Tuning an antibody against a bacterial DUF5655 protein

A lysine sits in a short loop between two strands of a bacterial DUF5655 domain-containing protein. It is a landmark of the site where our binder, an antibody Fv, is modelled to dock. Every structure and binding verdict here comes from computation rather than experiment.

The target: MAVDPDHGVEEFFDGSTEGLALYNAVAEAIAGIGAASVRVSKSQIAFRRGRGFAYVWRPGRYVDSQVAAVLSFPLPRHVDSSRFKEVAHPAESVWMHHIELRDVADVDAEVRSWLTEAFNNAD

The starting Fv: VH: QVQLVQSGAEVKKPGASVKVSCKASGYTFSEYAMNWVRQAPGQGLEWMGWIKAYYGATNYAQKVQGRVTMTADTSTSTAYMDLRSLRSDDTAVYYCARALGIPEDDGMAVWGQGTTVTVSS VL: DIVMTQTPLSLSVTPGQPASISCKSSQSLVDPNGDNLLYWYLQKPGQPPQLLIYKASNRFSGVPDRFSGSGSGTDFTLKISRVEAEDVGIYYCMQDLSDDDTFGQGTKVEIK

Here is the predicted structure of the unmutated complex.
């Protein structure tokens, strides 16, 4: 059986064409930044460069939620922005930033800038 | 340093309930799944479920579905496992165990010291 | 549920000698990413379990390099290159591919 992360992504978003569209917007933005691998788990999809630097997941898969996708990414600093639903500090030099995605346009230049920083820090 | 400290031993009668607590420190409680695993005397490990505090999401082992409720209090960084309708075969040591890390929601990297629950007539 | 079968169930080893523990799953543990979602734990006497190996072959932080994991699909092996007295305990494999995590029945390692 061949490994197929694209099939895993489609299964992850089964029942949510909106969520899959939001994921695809994130994936396109990351492809424009650099080479990354995709890892699909039960609760999230990880973009990796040696280690994970961006994550997409769906709250509605395990809880009732109107948010189709959440984008999460680690940075070495706490960034202040009203766009973040939450910023968590899981490790000394890791601040995990969470953005609820509601429209593909939410993946804009500012988000691409944060993803670029996360990508560069993953190396 | 990540640390998980569990509540003390419990002795219960069949039909009662037990609620075990697990207080976390040294990390951002809401970011990691918390697993519960039990071990009956002389037996192996049995996974019971996990809770992710950020959304209150839970996933329970099929064997205990309907009898278990897992909750979390982010203000005190404490996870709870409530097991109802206790039977003698629920006698076990109950462990909480934190998931490995953010890029992975699996594995059990840090374990609590365990809570002995004895169910006897 | 995915059934995890360990062999042997008990192992008596002369200090300094190697040990090998087999874990077989009832179905492939390869996820869509090509990772084997297989984990090894050690439970020393009177202690909670501790993680040794994650995703089949990666040593967890602080785990000595005499421990190594290998295998893929349904067949996995934990090796201890030179068993020390502190390695005594029960070793468990665990799969985390399905919604219900499941453990092997355990392998007790003793020093002879």

Numbering runs sequentially along each chain. Binder residues carry VH or VL, and unprefixed residues, such as that lysine, K42, are the target's. Each design is built on and compared with the template, the best variant so far.

Q: VH P103 in CDR-H3 rests on target Y55 and hydrogen-bonds to Q44 through its backbone, while VL V30 in CDR-L1 grazes V3. What verdict would you give VH P103M/VL V30L?

A: Favourable; predicted binding goes up, and this becomes the template. The methionine keeps the Q44 bond and lies against H98, the leucine settles onto V3, and VH K52 gains a bond to S43. Longer hydrophobic side chains probably fill space better, though neither replacement is tested alone.

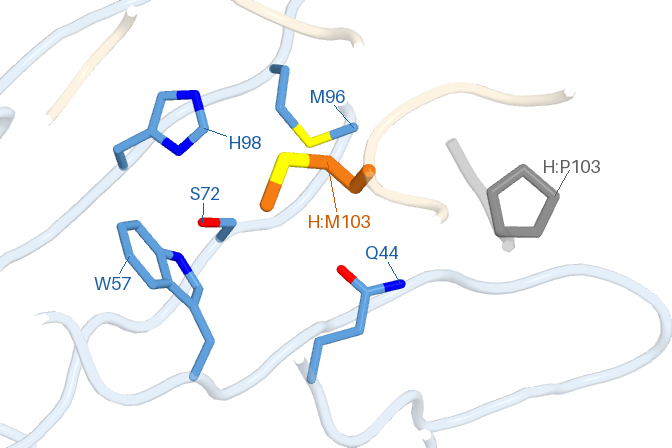
VH P103M near Q44, M96 and H98, with the old binder overlaid on the new pose, the old side chain gray, the new orange and target residues blue. These views use one predicted model apiece and draw its polar contacts as dashes; the description keeps to bonds found in a majority of the models.

Q: VH E31 in CDR-H1 touches A88, P90 and M96 and bonds to H98, close to the like-charged E86. VH Y55 in CDR-H2 contacts W57, V70 and K85, and VL D35 in CDR-L1 pairs with R39. What does VH E31S/VH Y55F/VL D35W do to affinity?

A: Raises it, in the model, and all three carry forward. The phenylalanine nestles among target Q44, Y55, W57, S72 and H98. The serine only brushes P90 and A91, and the tryptophan finds no lasting partner. Better ring burial and less repulsion from E86 may outweigh the lost salt bridge.

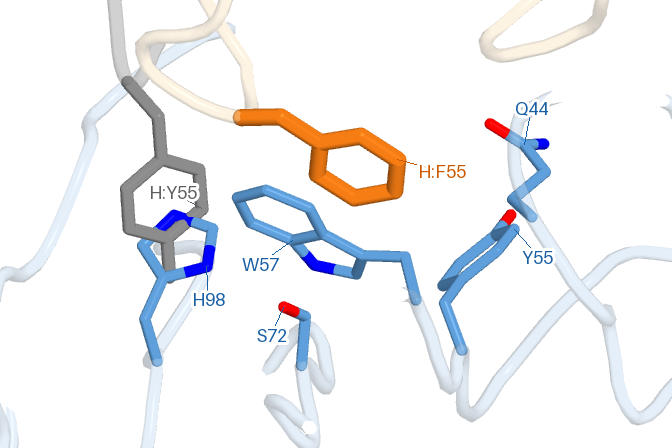
VH Y55F among target Q44, Y55, W57, S72 and H98, with the old binder overlaid on the new pose.

Q: Neither VH I102 in CDR-H3 nor VL W35 touches the target consistently. Is binding gained or reduced with VH I102R/VL W35D?

A: Gained, by prediction, giving a new template. The returning aspartate restores the R39 salt bridge, while the arginine merely skims V94. Charge pairing is a plausible cause, though contacts also appear elsewhere, with R61 and Y62.

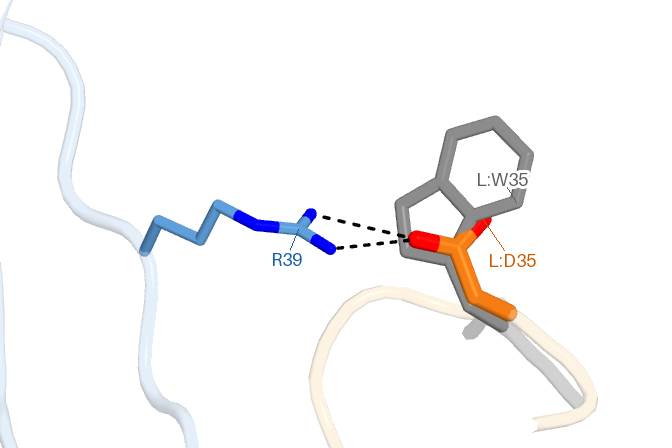
VL W35D beside R39.

Q: VH S30 in CDR-H1 leans on P90, and VH F55 sits against target Q44, Y55, W57, M96 and H98. Does VH S30T/VH F55Y make the association less stable?

A: Yes, the modelled association weakens, so the template stays. The threonine bonds to the P90 backbone and the tyrosine to Q44, but the ring leaves target Y55 and M96, and VH K52 loses its own Q44 bond. This pocket seems to prefer a ring without a hydroxyl.

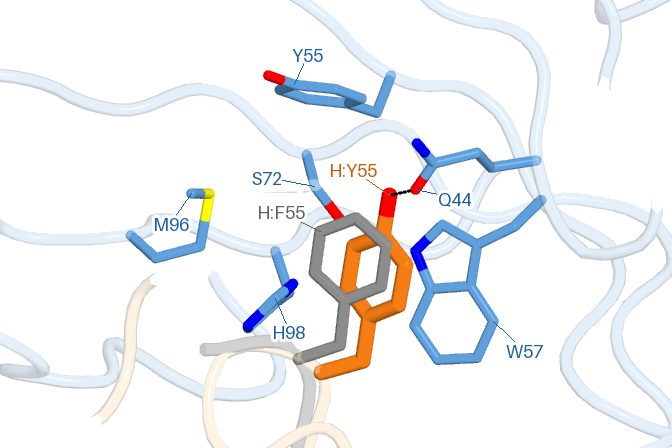
VH F55Y with Q44, W57, M96 and H98.

Q: VH N59 in CDR-H2 bonds to R61 and touches Y62. VL N33 in CDR-L1 lies against R39 and bonds to the V40 backbone. What is your verdict on VH N59Q/VL N33Q?

A: Unfavourable; computed binding goes down, and neither is kept. VL Q33 preserves its contacts, but VH Q59 loses Y62 and hardly reaches R61. The extra methylene may push that amide out of bonding position.

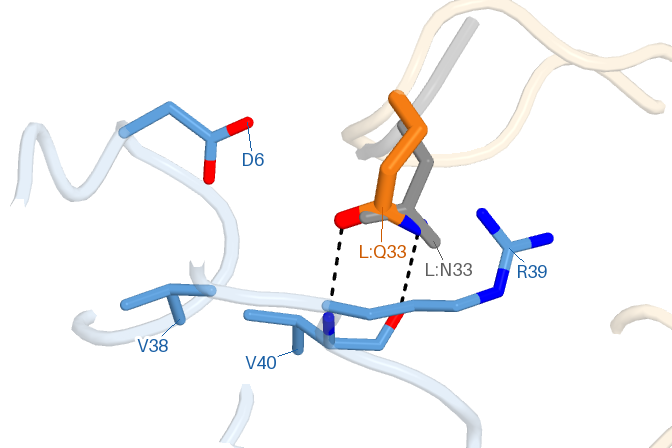
VL N33Q beside V38, R39 and V40.

Q: VH T58 in CDR-H2 bonds backbone to backbone with Y62, and VL P32 in CDR-L1 rests on G8 and V40. What does VH T58V/VL P32V do to affinity?

A: Leaves predicted affinity about unchanged, and the template stands. Both valines keep the old contacts, probably because the backbone bond needs no particular side chain and valine offers a small nonpolar surface, much as proline does.

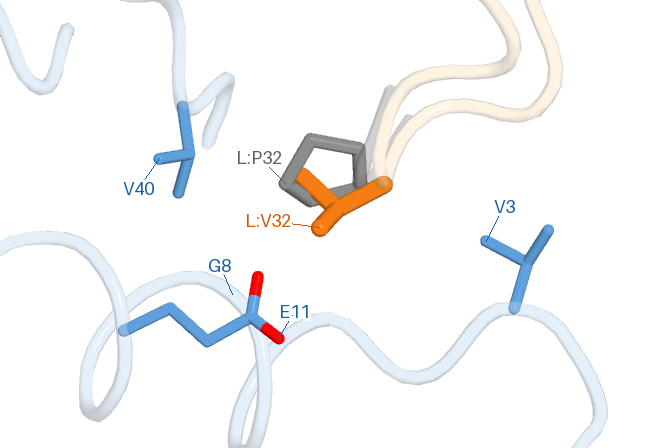
VL P32V near G8 and V40.

Q: VH D105 in CDR-H3 lies against K42 and hydrogen-bonds to S41 and S43. VL D31 in CDR-L1 only brushes R39 and V40. Is binding gained or reduced with VH D105S/VL D31E?

A: Predicted binding is greatly reduced, and the pair is dropped. The antibody cannot be placed reliably, so there are no new contacts to read. Serine may be too short to hold the K42 loop as the carboxylate does, but the glutamate could share the blame.

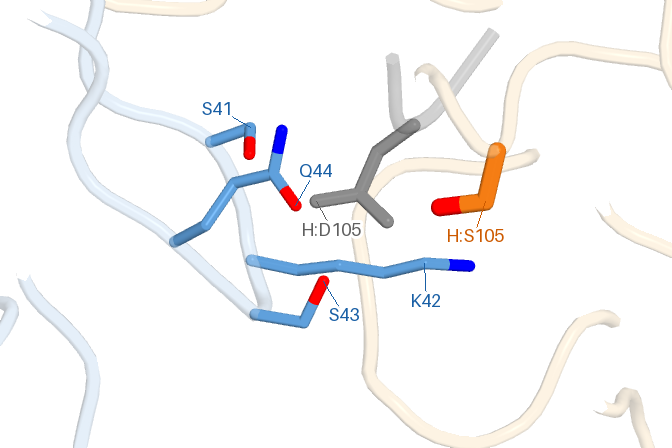
VH D105S with S41, K42, S43 and Q44.

Q: VH Y54 in CDR-H2 presses on P90, and its backbone bonds to H98. Does VH Y54F make the association less stable?

A: Yes, it is predicted to be less stable, so tyrosine stays. The H98 bond survives, but the P90 contact goes, and contacts shift around R61 and Y62. The hydroxyl may help seat the ring, although no hydrogen bond of its own explains the result.

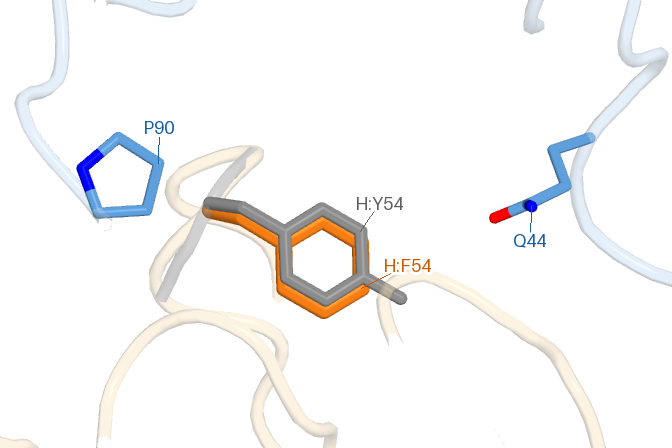
VH Y54F near Q44 and P90.

Q: VH Y54 meets P90 and H98, while VL D101 in CDR-L3 forms a salt bridge with K42. How would you judge VH Y54L/VL D101N?

A: Strongly unfavourable; modelled binding falls steeply, and the template holds. The leucine trades P90 for packing against M96 and H98, and VH F55 loses part of its pocket. The asparagine offers K42 only a neutral hydrogen bond. Lost charge and disturbed packing probably both contribute.

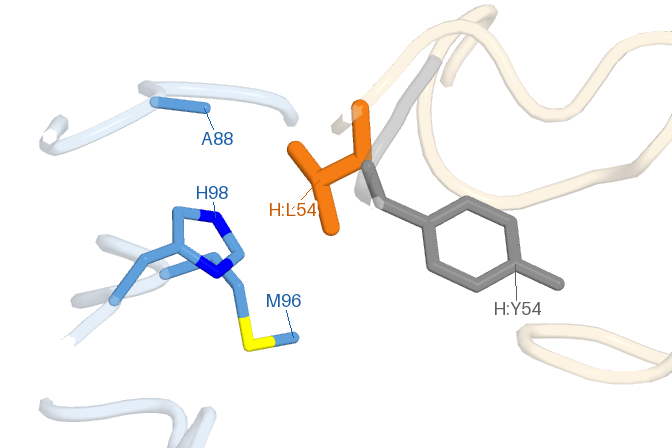
VH Y54L near A88, M96 and H98, with the old binder overlaid on the new pose.

Q: VL G34 in CDR-L1 grazes V3, and VL D99 in CDR-L3 touches and hydrogen-bonds to both R61 and Y62. What does VL G34Y/VL D99R do to affinity?

A: Lowers it sharply in the prediction, so neither carries forward. The tyrosine gains packing and a backbone bond at V3, but the arginine abandons R61 and Y62 and just skims K42. CDR-H2 also loses contacts with R61 and Y62. A positive charge is probably unwelcome on this basic surface.

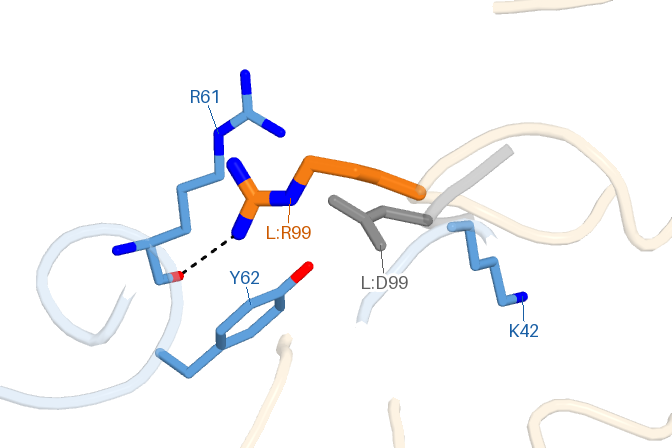
VL D99R with K42, R61 and Y62.

Q: VL K55 in CDR-L2 holds its positive charge near R39. Is binding gained or reduced with VL K55W?

A: Neither; computed binding is about flat, and the lysine stays. The tryptophan lies against R39, and VL D31 gains a salt bridge there, while VL D99 loses its packing with Y62. These changes may cancel, or the original repulsion may be mild.

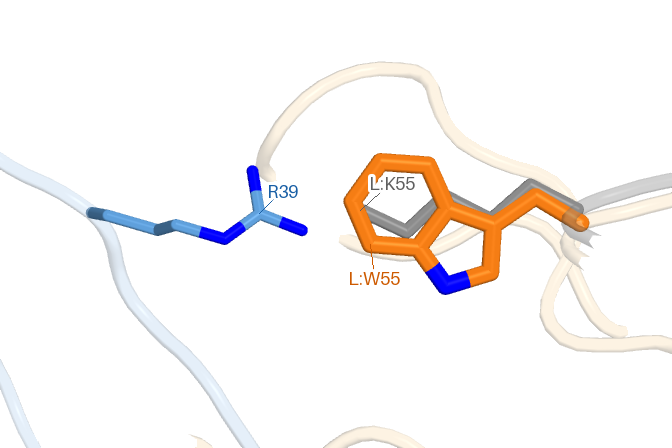
VL K55W beside R39.

Q: VL N33 touches R39 and bonds to the V40 backbone, and VL D100 in CDR-L3 pairs with R61. Does VL N33V/VL D100Y make the association less stable?

A: Yes, far less stable in the model, and both are set aside. The valine still touches R39 but has no amide to offer V40, and the tyrosine makes no persistent contact. Losing the hydrogen bond and salt bridge together is the likely cost.

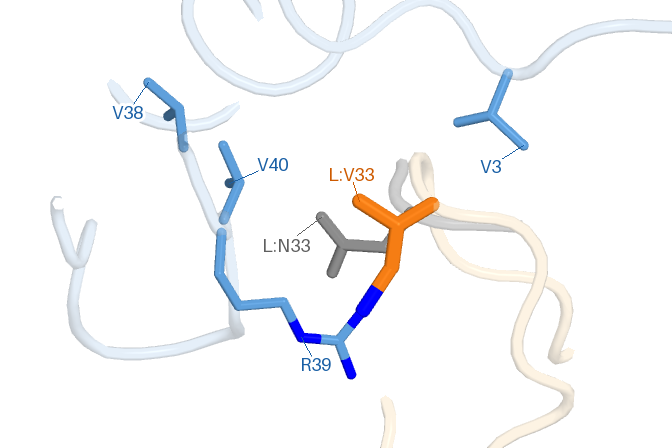
VL N33V near V3, R39 and V40.

Q: VH G56 in CDR-H2 makes only glancing contact with Y62 and V63. What verdict would you give VH G56S?

A: Favourable; predicted binding goes up, and the serine joins the template. It hydrogen-bonds to E86, which suggests that a small hydroxyl donor can reach this carboxylate without disturbing its neighbours.

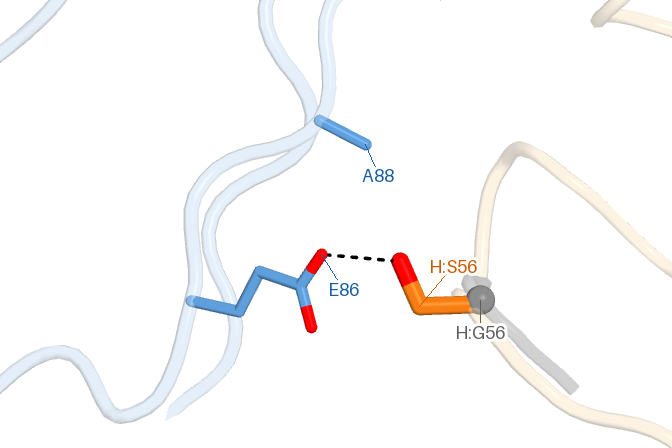
VH G56S near E86 and A88.

Q: VH K52 in CDR-H2 bonds to S43 and Q44, and VH F55 fills the pocket of target Q44, Y55, W57, S72, M96 and H98. What does VH K52Y/VH F55V do to affinity?

A: Lowers predicted affinity greatly, so the template is unchanged. The tyrosine leans on S43 and W57 without the lysine's bonds, and the valine only brushes P59, V70 and K85. An emptied pocket and lost polar contacts could each account for the drop.

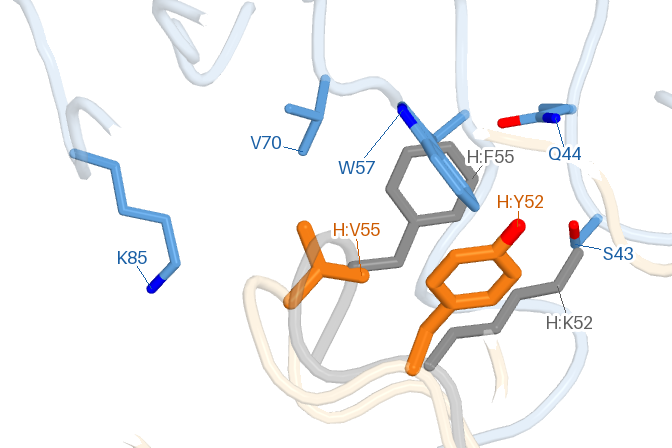
VH K52Y/VH F55V with S43, Q44, W57, V70 and K85, with the old binder overlaid on the new pose.

The top-ranked variant carries VH E31S/Y55F/G56S/I102R/P103M and VL V30L, with VL D35 as it is at the start. It has a confidently modelled interface and is predicted to bind far better than the starting Fv.

Its sequence: VH: QVQLVQSGAEVKKPGASVKVSCKASGYTFSSYAMNWVRQAPGQGLEWMGWIKAYFSATNYAQKVQGRVTMTADTSTSTAYMDLRSLRSDDTAVYYCARALGRMEDDGMAVWGQGTTVTVSS VL: DIVMTQTPLSLSVTPGQPASISCKSSQSLLDPNGDNLLYWYLQKPGQPPQLLIYKASNRFSGVPDRFSGSGSGTDFTLKISRVEAEDVGIYYCMQDLSDDDTFGQGTKVEIK

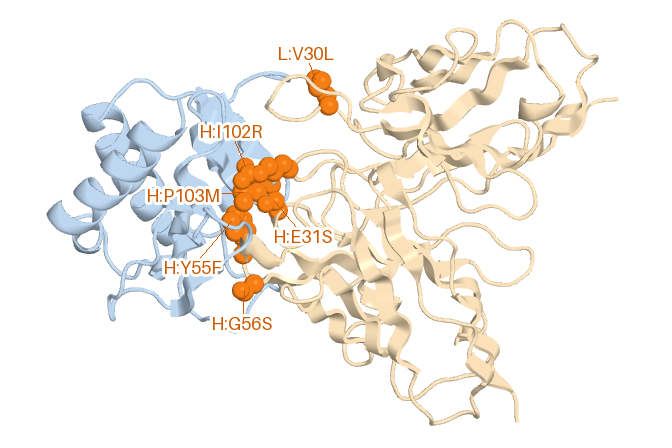
The whole final complex, with the target pale blue, the binder pale orange and side chains that differ from the start as orange spheres.

The predictions favour acidic side chains facing this target's basic residues: VL D35 and VH E104 at R39, VL D96 and VL D101 at K42, and VL D99 and VL D100 at R61. They favour phenylalanine at VH 55 in the pocket by W57 and H98, tyrosine at VH 54 against P90, and serine at VH 56 for E86. VH M103 and VL L30 add nonpolar packing, while VH K52, VH N59, VH D105 and VL N33 supply hydrogen bonds worth preserving.

They disfavour neutralising or reversing the CDR-L3 charges, shrinking VH F55 or adding a hydroxyl to it, and swapping out well-placed polar groups. Most of these lessons rest on combined replacements, so the cleanest predicted preferences are those tested alone: tyrosine over phenylalanine at VH 54, and serine over glycine at VH 56.